Nanobody binding to a Bradyrhizobium ATP-dependent DNA ligase family protein

The surface covered by this nanobody is a leucine-rich helix and the loop leading into it, where hydrophobic side chains lie beside a glutamine, an asparagine and an aspartate. It belongs to an ATP-dependent DNA ligase family profile domain-containing protein from an unclassified Bradyrhizobium. All structures and outcomes here are computed predictions, untested by experiment.

Target sequence, possibly one domain of the protein: MMVMQENDRVRLITKGGLDWSKRFPWIVESALKLRQQQFILDGEAVVLGVDGMSDFDALHSREHDQEAQFFAFDMLAGGGDDFRRLPLLLRKQNLAALLARGADGIHAHRSNKARSAPICFATPA

Starting nanobody (VHH): QVQLQESGGGLVQAGGSLRLSCATSTHTPSRYLFAWFRQAPGKEREFVAVLKWSDGETDYANSVKNRFTISRDNAKNTVYLQMNSLKPEDTAVYYCAAKKEGSIFRGVGSLDNWGQGTQVTVSS

Predicted starting complex, target first:
């Protein structure tokens, strides 16, 4: 899922092109609190269980959509610039800089070595 | 404020190897990422490799993956680029660059610290 912000407008766009901005209000609110007003983040919506682990059943039930948080693993654009031609390490460093002040509903995903999270590999139309 | 000086360039046959060095002047290299870029005549400067000094994390351009290795020597404050299986298309001036952690990298123009470059020429 992508979190796209243009000034005061935030859109949560799925890989299939659906707009889930009304589904995940905490993610939208958290994006509006970030210091940059223009960005595109790639990541996943997650509902955390009581153990702090991702609760996939809670996300699919739709009973906990107001509690969903965003775990970003890439920053595709910021400040009007396209970052997609930058190496992933530099995009992750830009992401860390964006999120350094913290917003309660958006977090940097734990760094792993090489690539986007496997769940992002579905081929779209 | 970081001074960078490349060395180790030269002429090499296709399939050969070279190691470039980038000596850094910073007292606190752990505050920086260090990168190699290259520029062929008439082309834009392109990314080759990057190293985060503090934890040793690295990344590479697809064109050089599995052939080039970026590394560091903490004792010498030096970044290296080991280039193996060289091809004529690797011919370029190679530049070392530095970026502070916590800054936004927007592109080549956002880097403040560049070396003078070292020529690498790969003959067929």
């Amino acid at each position: 899922m992508m979190v796209m912000q243009e000034n005061d407008r935030v859109r949560l766009i799925t890989k299939g092109g659906l707009d889930w901005s009304k589904r995940f209000p905490w993610i939208v609110e958290s994006a509006l609190k970030l210091r940059q007003q223009q960005f595109i983040l790639d990541g996943e919506a997650v509902v955390l269980g009581v153990d702090g682990m991702s609760d996939f059943d809670a996300l699919h039930s739709r009973e906990h959509d107001q509690e969903a948080q965003f775990f970003a693993f890439d920053m595709l654009a910021g400040g009007g610039d396209d970052f997609r031609r930058l190496p992933l390490l530099l995009r992750k460093q830009n992401l860390a800089a964006l999120l350094a002040r913290g917003a309660d509903g958006i977090h940097a995903h734990r760094s792993n070595k090489a690539r986007s999270a496997p769940i992002c590999f579905a081929t779209p139309a | 404020q970081v001074q960078l000086q490349e060395s180790g360039g030269g002429l090499v046959q296709a399939g050969g190897s070279l190691r470039l060095s980038c000596a850094t002047s910073t007292h606190t290299p752990s505050r920086y990422l260090f990168a190699w870029f290259r520029q062929a005549p008439g082309k834009e400067r392109e990314f080759v490799a990057v190293l985060k000094w503090s934890d040793g994390e690295t990344d590479y351009a697809n064109s050089v993956k599995n052939r080039f290795t970026i590394s560091r020597d903490n004792a010498k404050n030096t970044v290296y680029l080991q280039m193996n299986s060289l091809k004529p298309e690797d011919t370029a001036v190679y530049y070392c660059a530095a970026k502070k952690e916590g800054s936004i990298f927007r592109g080549v123009g956002s880097l403040d610290n560049w070396g003078q470059g070292t020529q690498v020429t790969v003959s067929s």

Numbering is sequential along each chain and follows no antibody scheme. Initially, the binder's Leu33 in CDR1, framework Phe47, and Val50, Lys52, Glu57 and Asp59 in CDR2 gather around target Pro87, Leu89 and Gln93. In CDR3, Ile104, Phe105 and Arg106 reach across the target's helix and loop. Each variant is made from the best design so far, called the parent, and compared with it. All changes are in the binder.

The first variant combines p.Val50Asp, p.Glu57His and p.Ser103Leu. Val50 and Glu57 rest against target Leu89, while Ser103 in CDR3 grazes target Asn94. Predicted affinity falls sharply, and the changes are dropped. The variant has no reliable modelled placement, though burying an aspartate against a leucine is a plausible cost.

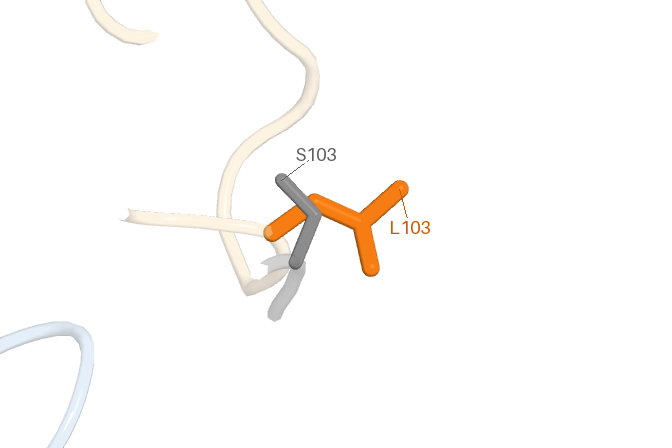
The p.Ser103Leu change overlaid on the parent's pose, with the old side chain gray, the new one orange, and no target residue (blue in other close-ups) near enough to draw. These views use one predicted model apiece and draw its polar contacts as dashes; the text counts only contacts that most of the models share.

The change p.Ile104Leu alters a CDR3 residue lying against target Phe83, Asn94 and Ala97. Predicted binding is about the same, so the parent stays. Leucine keeps Asn94 but trades the other partners for target Gln36 and Met75, and binder Arg106 loses its hydrogen bond to the backbone of target Gly78. The gains and losses seem to cancel.

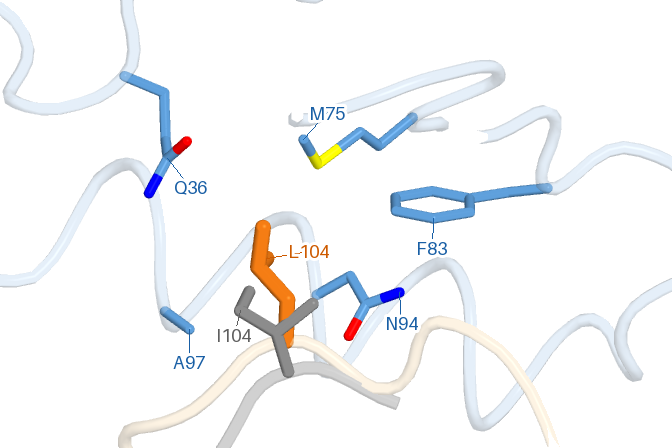
The p.Ile104Leu change among target Gln36, Met75, Phe83, Asn94 and Ala97.

Next come p.Asp59Tyr, p.Lys99Asn, p.Phe105Gly and p.Gly107Ala together. Asp59 contacts target Pro87 and Leu89 and hydrogen-bonds to the backbone of Leu88 and Leu89. Phe105 sits on target Leu86 and Leu90, its backbone bonded to Asn94. In CDR3, Lys99 skims target Leu90 and Gln93, and Gly107 skims target Leu86. Predicted binding is far weaker, with no dependable pose. Losing the aspartate's bonds and the aromatic ring could each contribute.

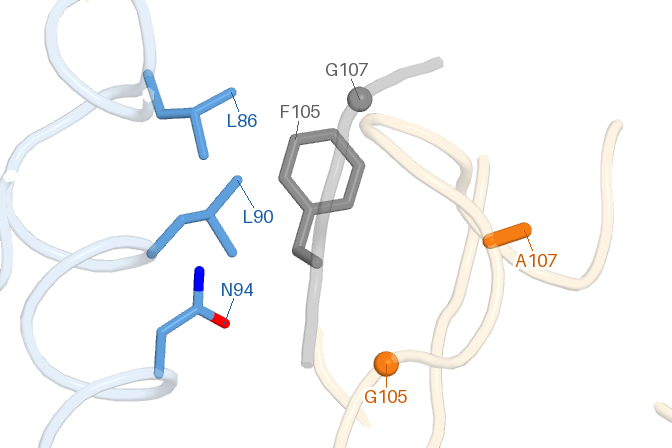
The p.Phe105Gly and p.Gly107Ala changes overlaid on the parent's pose, with target Leu86, Leu90 and Asn94.

Another variant carries p.Glu101Val, p.Gly102Tyr, p.Ile104Glu and p.Arg106Tyr, all in CDR3. Glu101 and Gly102 lightly touch target Gln93 and Ala97, respectively. Ile104 occupies the patch by target Phe83, and Arg106 forms a salt bridge with target Asp81 besides its bond to Gly78. The set is predicted to diminish binding greatly, and no clear pose emerges. It removes a charge pair and puts a carboxylate on a largely nonpolar patch, either of which may hurt.

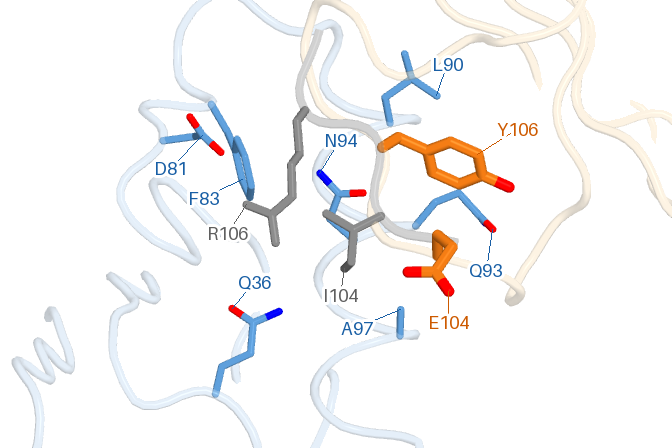
The p.Arg106Tyr and p.Ile104Glu changes overlaid on the parent's pose, near target Asp81, Phe83, Asn94 and Ala97.

On its own, p.Asp59Pro replaces the aspartate bonded to the backbone of target Leu88 and Leu89. Predicted affinity falls steeply, and the binder's placement becomes uncertain. Aspartate suits the exposed backbone NH groups at the start of a helix, so the likely cause is that proline cannot cap them, although it may also distort the binder.

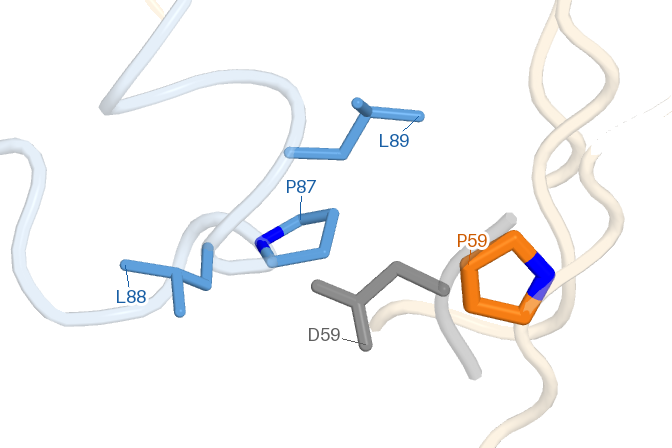
The p.Asp59Pro change beside target Pro87, Leu88 and Leu89.

The changes p.Val50Ile, p.Ile104Val, p.Phe105Arg and p.Gly107Ile span the hydrophobic contact. Val50 meets target Leu89, Ile104 the target's Phe83 patch, and Phe105 target Leu86 and Leu90, with Gly107 at the edge. Predicted binding is weaker, and the parent is retained. Without a trustworthy pose the cause is unclear, but arginine seems a poor substitute for a ring lying on leucines.

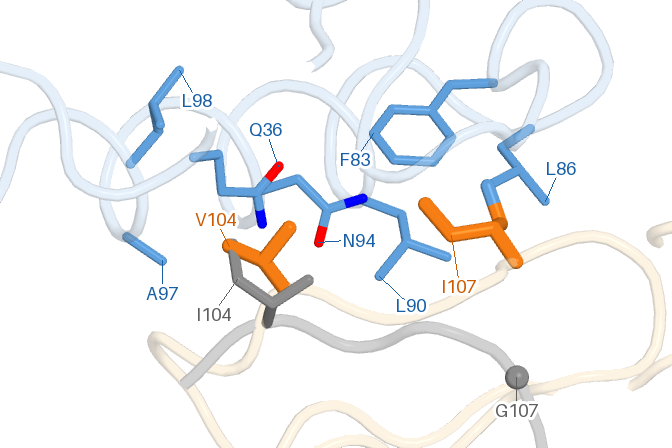
The p.Ile104Val and p.Gly107Ile changes near target Phe83, Leu86, Leu90, Asn94 and Ala97.

A further variant joins p.Val50Glu, p.Glu101Arg, p.Gly102Phe and p.Arg106Ser. Val50 leans on target Leu89 and Arg106 pairs with target Asp81, while Glu101 and Gly102 only brush the helix. Predicted affinity falls a long way, leaving no settled pose. A charge beside the leucine and the missing salt bridge are both suspects.

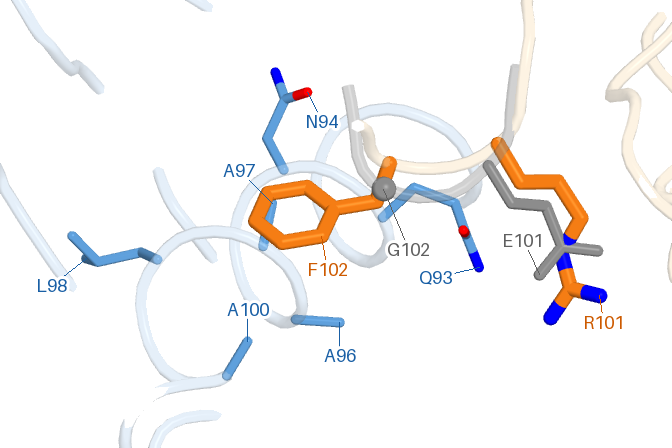
The p.Gly102Phe and p.Glu101Arg changes overlaid on the parent's pose, near target Gln93, Asn94, Ala96 and Ala97.

With p.Val50Tyr, only the valine against target Leu89 is replaced. This is predicted to diminish binding severely. No convincing complex forms in the model, which suggests that a large ring does not fit where the compact valine sits.

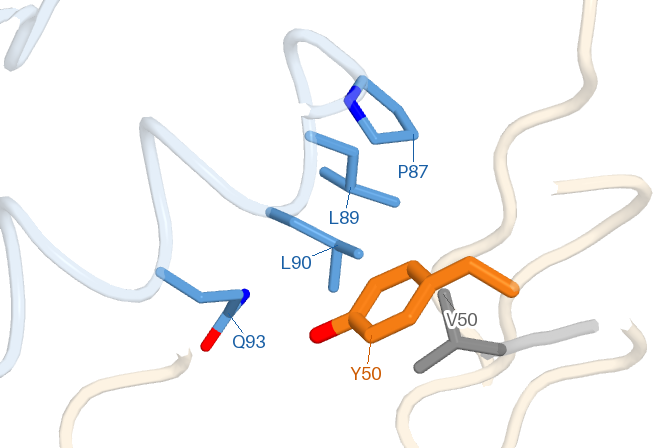
The p.Val50Tyr change with target Pro87, Leu89, Leu90 and Gln93.

The change p.Phe105Tyr adds a hydroxyl to the ring resting on target Leu86 and Leu90. Predicted affinity rises greatly, and this variant becomes the parent. Tyrosine keeps both leucine contacts and the backbone hydrogen bond to target Asn94, so the contacts do not explain the gain. A polar tip may simply suit a partly exposed ring.

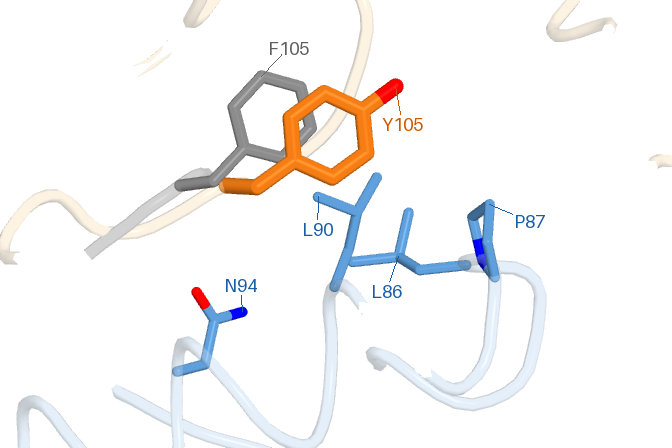
The p.Phe105Tyr change with target Leu86, Pro87, Leu90 and Asn94.

Onto this parent go p.Lys52Ser, p.Glu101Val and p.Ile104Trp. Lys52 lies against target Gln93, which Glu101 grazes, and Ile104 now rests only on target Asn94. Predicted affinity is essentially unchanged, and the set is not kept. Tryptophan spreads over target Gln36, Met75, Gly78, Phe83, Asn94 and Leu98 and hydrogen-bonds to the Asn94 backbone, whereas Ser52 and Val101 hardly reach the target. A gain at 104 may be offset by the other changes.

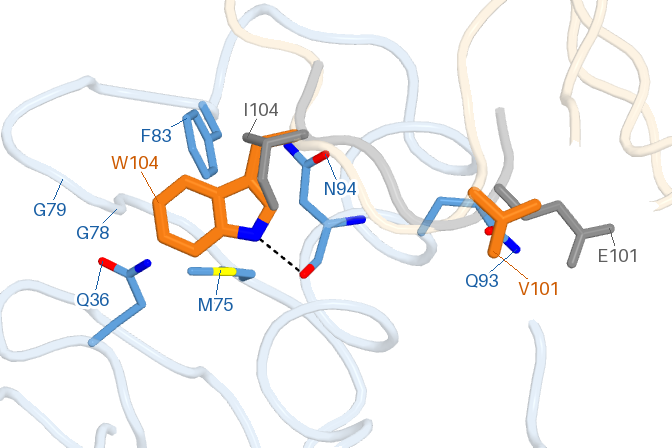
The p.Ile104Trp and p.Glu101Val changes near target Gln36, Met75, Phe83, Gln93 and Asn94.

The next variant combines p.Glu57Arg, p.Gly102Glu and p.Ile104Trp. In the parent, Glu57 contacts target Leu89, Gly102 skims target Ala97, and Ile104 meets target Asn94. Predicted binding is stronger, and all three are carried forward. Tryptophan makes the same broad contacts and hydrogen bond as before, while Arg57 and Glu102 keep their predecessors' partners. Binder Lys52 and the Glu101 backbone gain hydrogen bonds to target Gln93, though binder Leu33 leaves target Leu89. Filling the patch while holding Gln93 probably helps, but no single change can be credited.

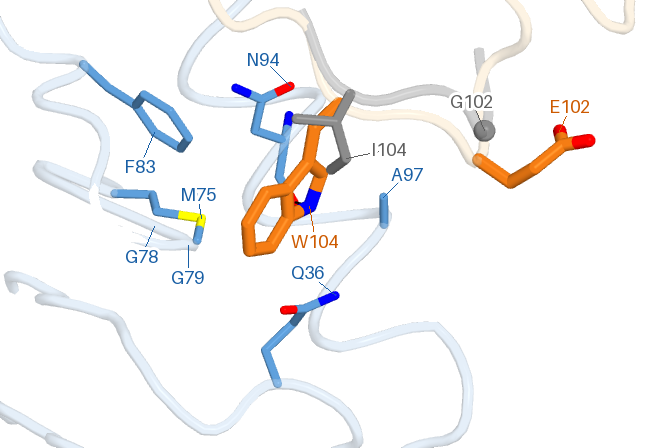
The p.Ile104Trp and p.Gly102Glu changes near target Gln36, Met75, Phe83, Asn94 and Ala97.

The changes p.Val50Gly, p.Glu102Asp and p.Arg106Thr follow. Val50 now touches target Leu89 and Leu90, Glu102 brushes target Ala97, and Arg106 pairs with target Asp81. Together they are predicted to diminish binding substantially. Gly50 scarcely reaches Leu89, and binder Arg57 loses that contact, although binder Leu33 picks up both leucines. Asp102 stays peripheral, and Thr106 meets target Asp81 and Phe83 without a salt bridge. Lost packing and lost charge pairing are both plausible causes.

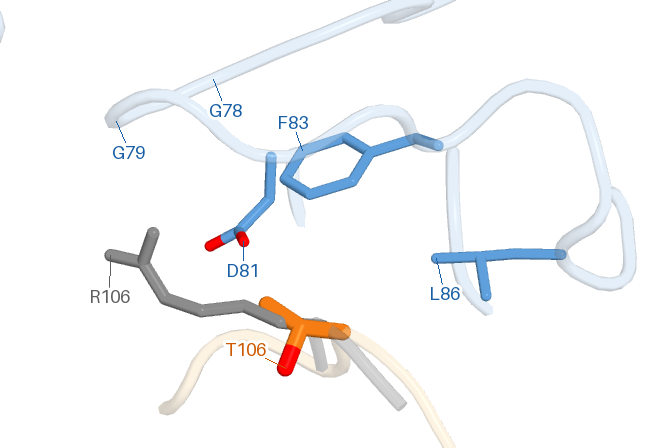
The p.Arg106Thr change with target Gly78, Gly79, Asp81, Phe83 and Leu86.

In CDR3, p.Gly109Lys alters a residue with no consistent target contact. Predicted binding holds about level, and the parent stays. Lysine finds no lasting partner either, which probably explains the tolerance.

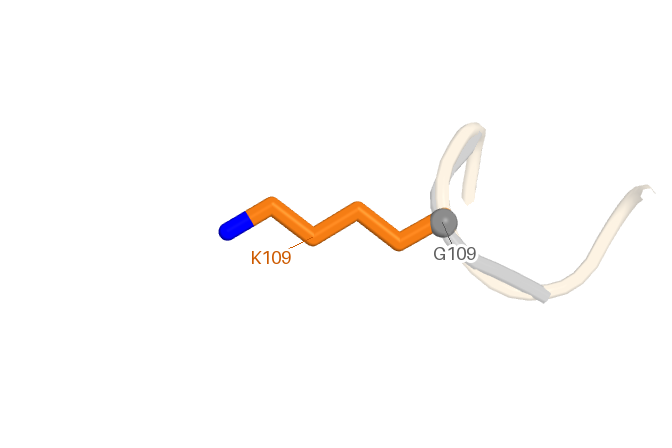
The p.Gly109Lys change, with no target residue near enough to draw.

Another variant brings together p.Leu33Val, p.Arg57Lys and p.Arg106Val, at residues that contact target Gln93, Leu89 and Asp81, respectively. Predicted affinity falls markedly. Val33 and Lys57 make only glancing contact, and Val106 lies on target Asp81 and Phe83 with no charge to offer. The hydrogen bonds from binder Lys52 and Glu101 to target Gln93 also vanish. The salt bridge is again implicated, alongside a looser hold on the helix.

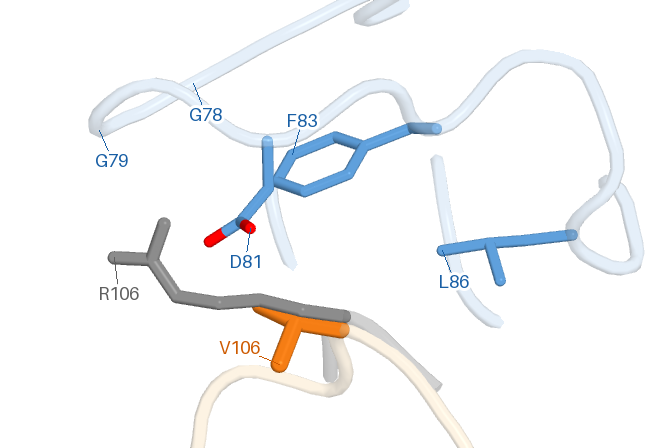
The p.Arg106Val change with target Gly78, Gly79, Asp81, Phe83 and Leu86.

Alone, p.Leu33Asn puts an amide in place of the leucine against target Gln93. Predicted binding is much weaker. Asn33 does hydrogen-bond to Gln93, but packing is lost between binder Val50, Asp59 and Glu101 and target Leu90, Leu89 and Gln93, respectively. The new bond apparently cannot replace a nonpolar side chain beside the helix's leucines.

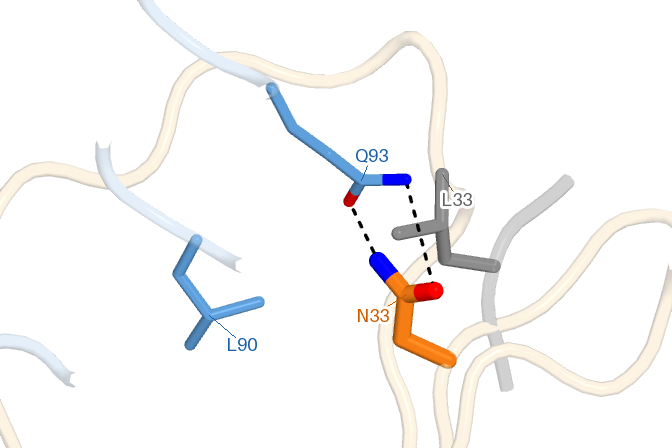
The p.Leu33Asn change beside target Leu90 and Gln93.

The change p.Trp104Ser replaces the indole that spans the target's Met75 and Phe83 patch and bonds to its Asn94 backbone. Predicted affinity falls sharply. Serine makes no stable contact and the binder shifts, bringing its Tyr105 onto target Gln36 and Met75. Binder Lys52 and Asp59 lose their hydrogen bonds to target Gln93 and Leu89, respectively. Bulk at 104 thus appears to keep the wider interface in register.

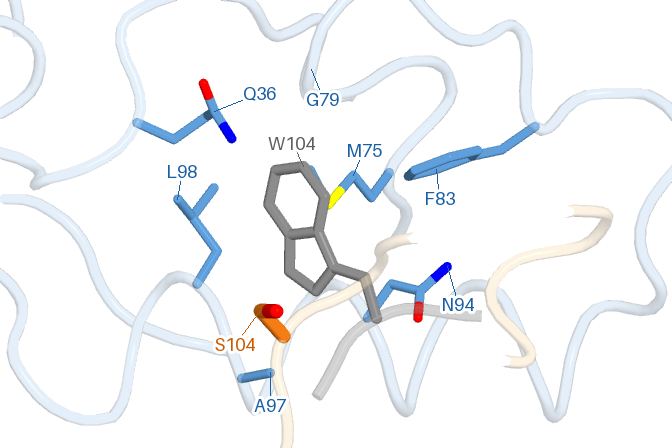
The p.Trp104Ser change near target Gln36, Met75, Phe83, Asn94 and Leu98.

Next are p.Leu33Met, p.Thr58Asp, p.Ser103Val and p.Gly109Lys. Leu33 rests on target Gln93, Thr58 in CDR2 grazes target Leu89, Ser103 skims target Asn94 and Ala97, and Gly109 has no regular partner. The combination is predicted to boost binding and becomes the parent. Met33 reaches target Leu89, Leu90 and Gln93, the other new residues remain marginal, and binder Arg106 adds contact with target Phe83. The long, flexible methionine is a reasonable explanation, though it is not tested alone.

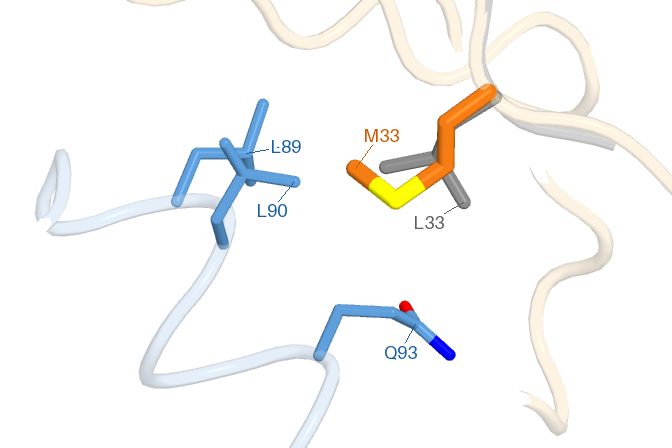
The p.Leu33Met change with target Leu89, Leu90 and Gln93.

A variant of this parent carries p.Val50Arg, p.Asp59Asn, p.Tyr105Glu and p.Gly107Thr. Val50 and Tyr105 together cover target Leu86, Leu89 and Leu90, Asp59 bonds to the start of the helix, and Gly107 brushes target Leu86. Predicted binding is far weaker, with no reliable pose, and the changes are dropped. Charges on the leucine surface and a neutral, probably poorer helix cap could all contribute.

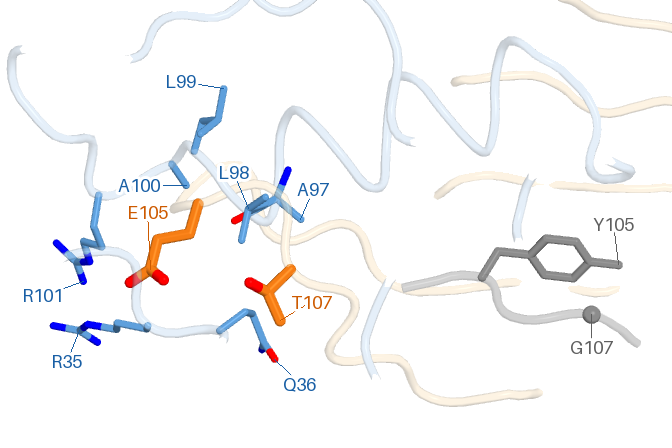
The p.Tyr105Glu and p.Gly107Thr changes overlaid on the parent's pose, near target Arg35, Gln36, Ala97, Leu98 and Arg101.

The best design overall carries p.Leu33Met, p.Glu57Arg, p.Thr58Asp, p.Gly102Glu, p.Ser103Val, p.Ile104Trp, p.Phe105Tyr and p.Gly109Lys. Its predicted binding is far stronger than the starting nanobody's, and its interface is modelled with confidence.

Final sequence: QVQLQESGGGLVQAGGSLRLSCATSTHTPSRYMFAWFRQAPGKEREFVAVLKWSDGRDDYANSVKNRFTISRDNAKNTVYLQMNSLKPEDTAVYYCAAKKEEVWYRGVKSLDNWGQGTQVTVSS

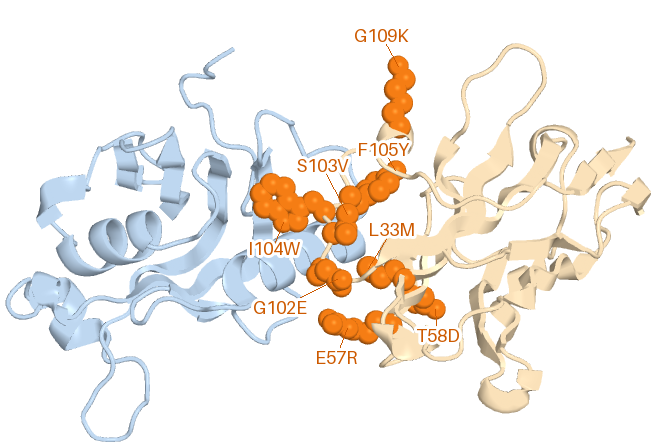
The whole final complex, with the target pale blue, the binder pale orange, and side chains that differ from the start as orange spheres.

Against this target, the predictions favor a binder that covers the exposed leucines and anchors itself with polar bonds around them. In CDR3, that means tryptophan at 104 for the target's Met75 and Phe83 patch, tyrosine at 105 over target Leu86 and Leu90, and arginine at 106 for target Asp81, although that arginine is only ever replaced alongside other changes. Along the helix, they favor a long nonpolar residue such as methionine at binder position 33, a compact valine at 50, and aspartate at 59 for the backbone of target Leu88 and Leu89. Binder Lys52 and Glu101 hold target Gln93, while binder Phe47 and Arg57 cover target Pro87 and Leu89. Position 109 accepts glycine or lysine.

The predictions most directly disfavor asparagine at binder position 33, a bulky tyrosine at 50, proline at 59 and a small serine at 104. The combined changes also argue against placing charges at 50 or 105, or giving up the salt bridge at 106.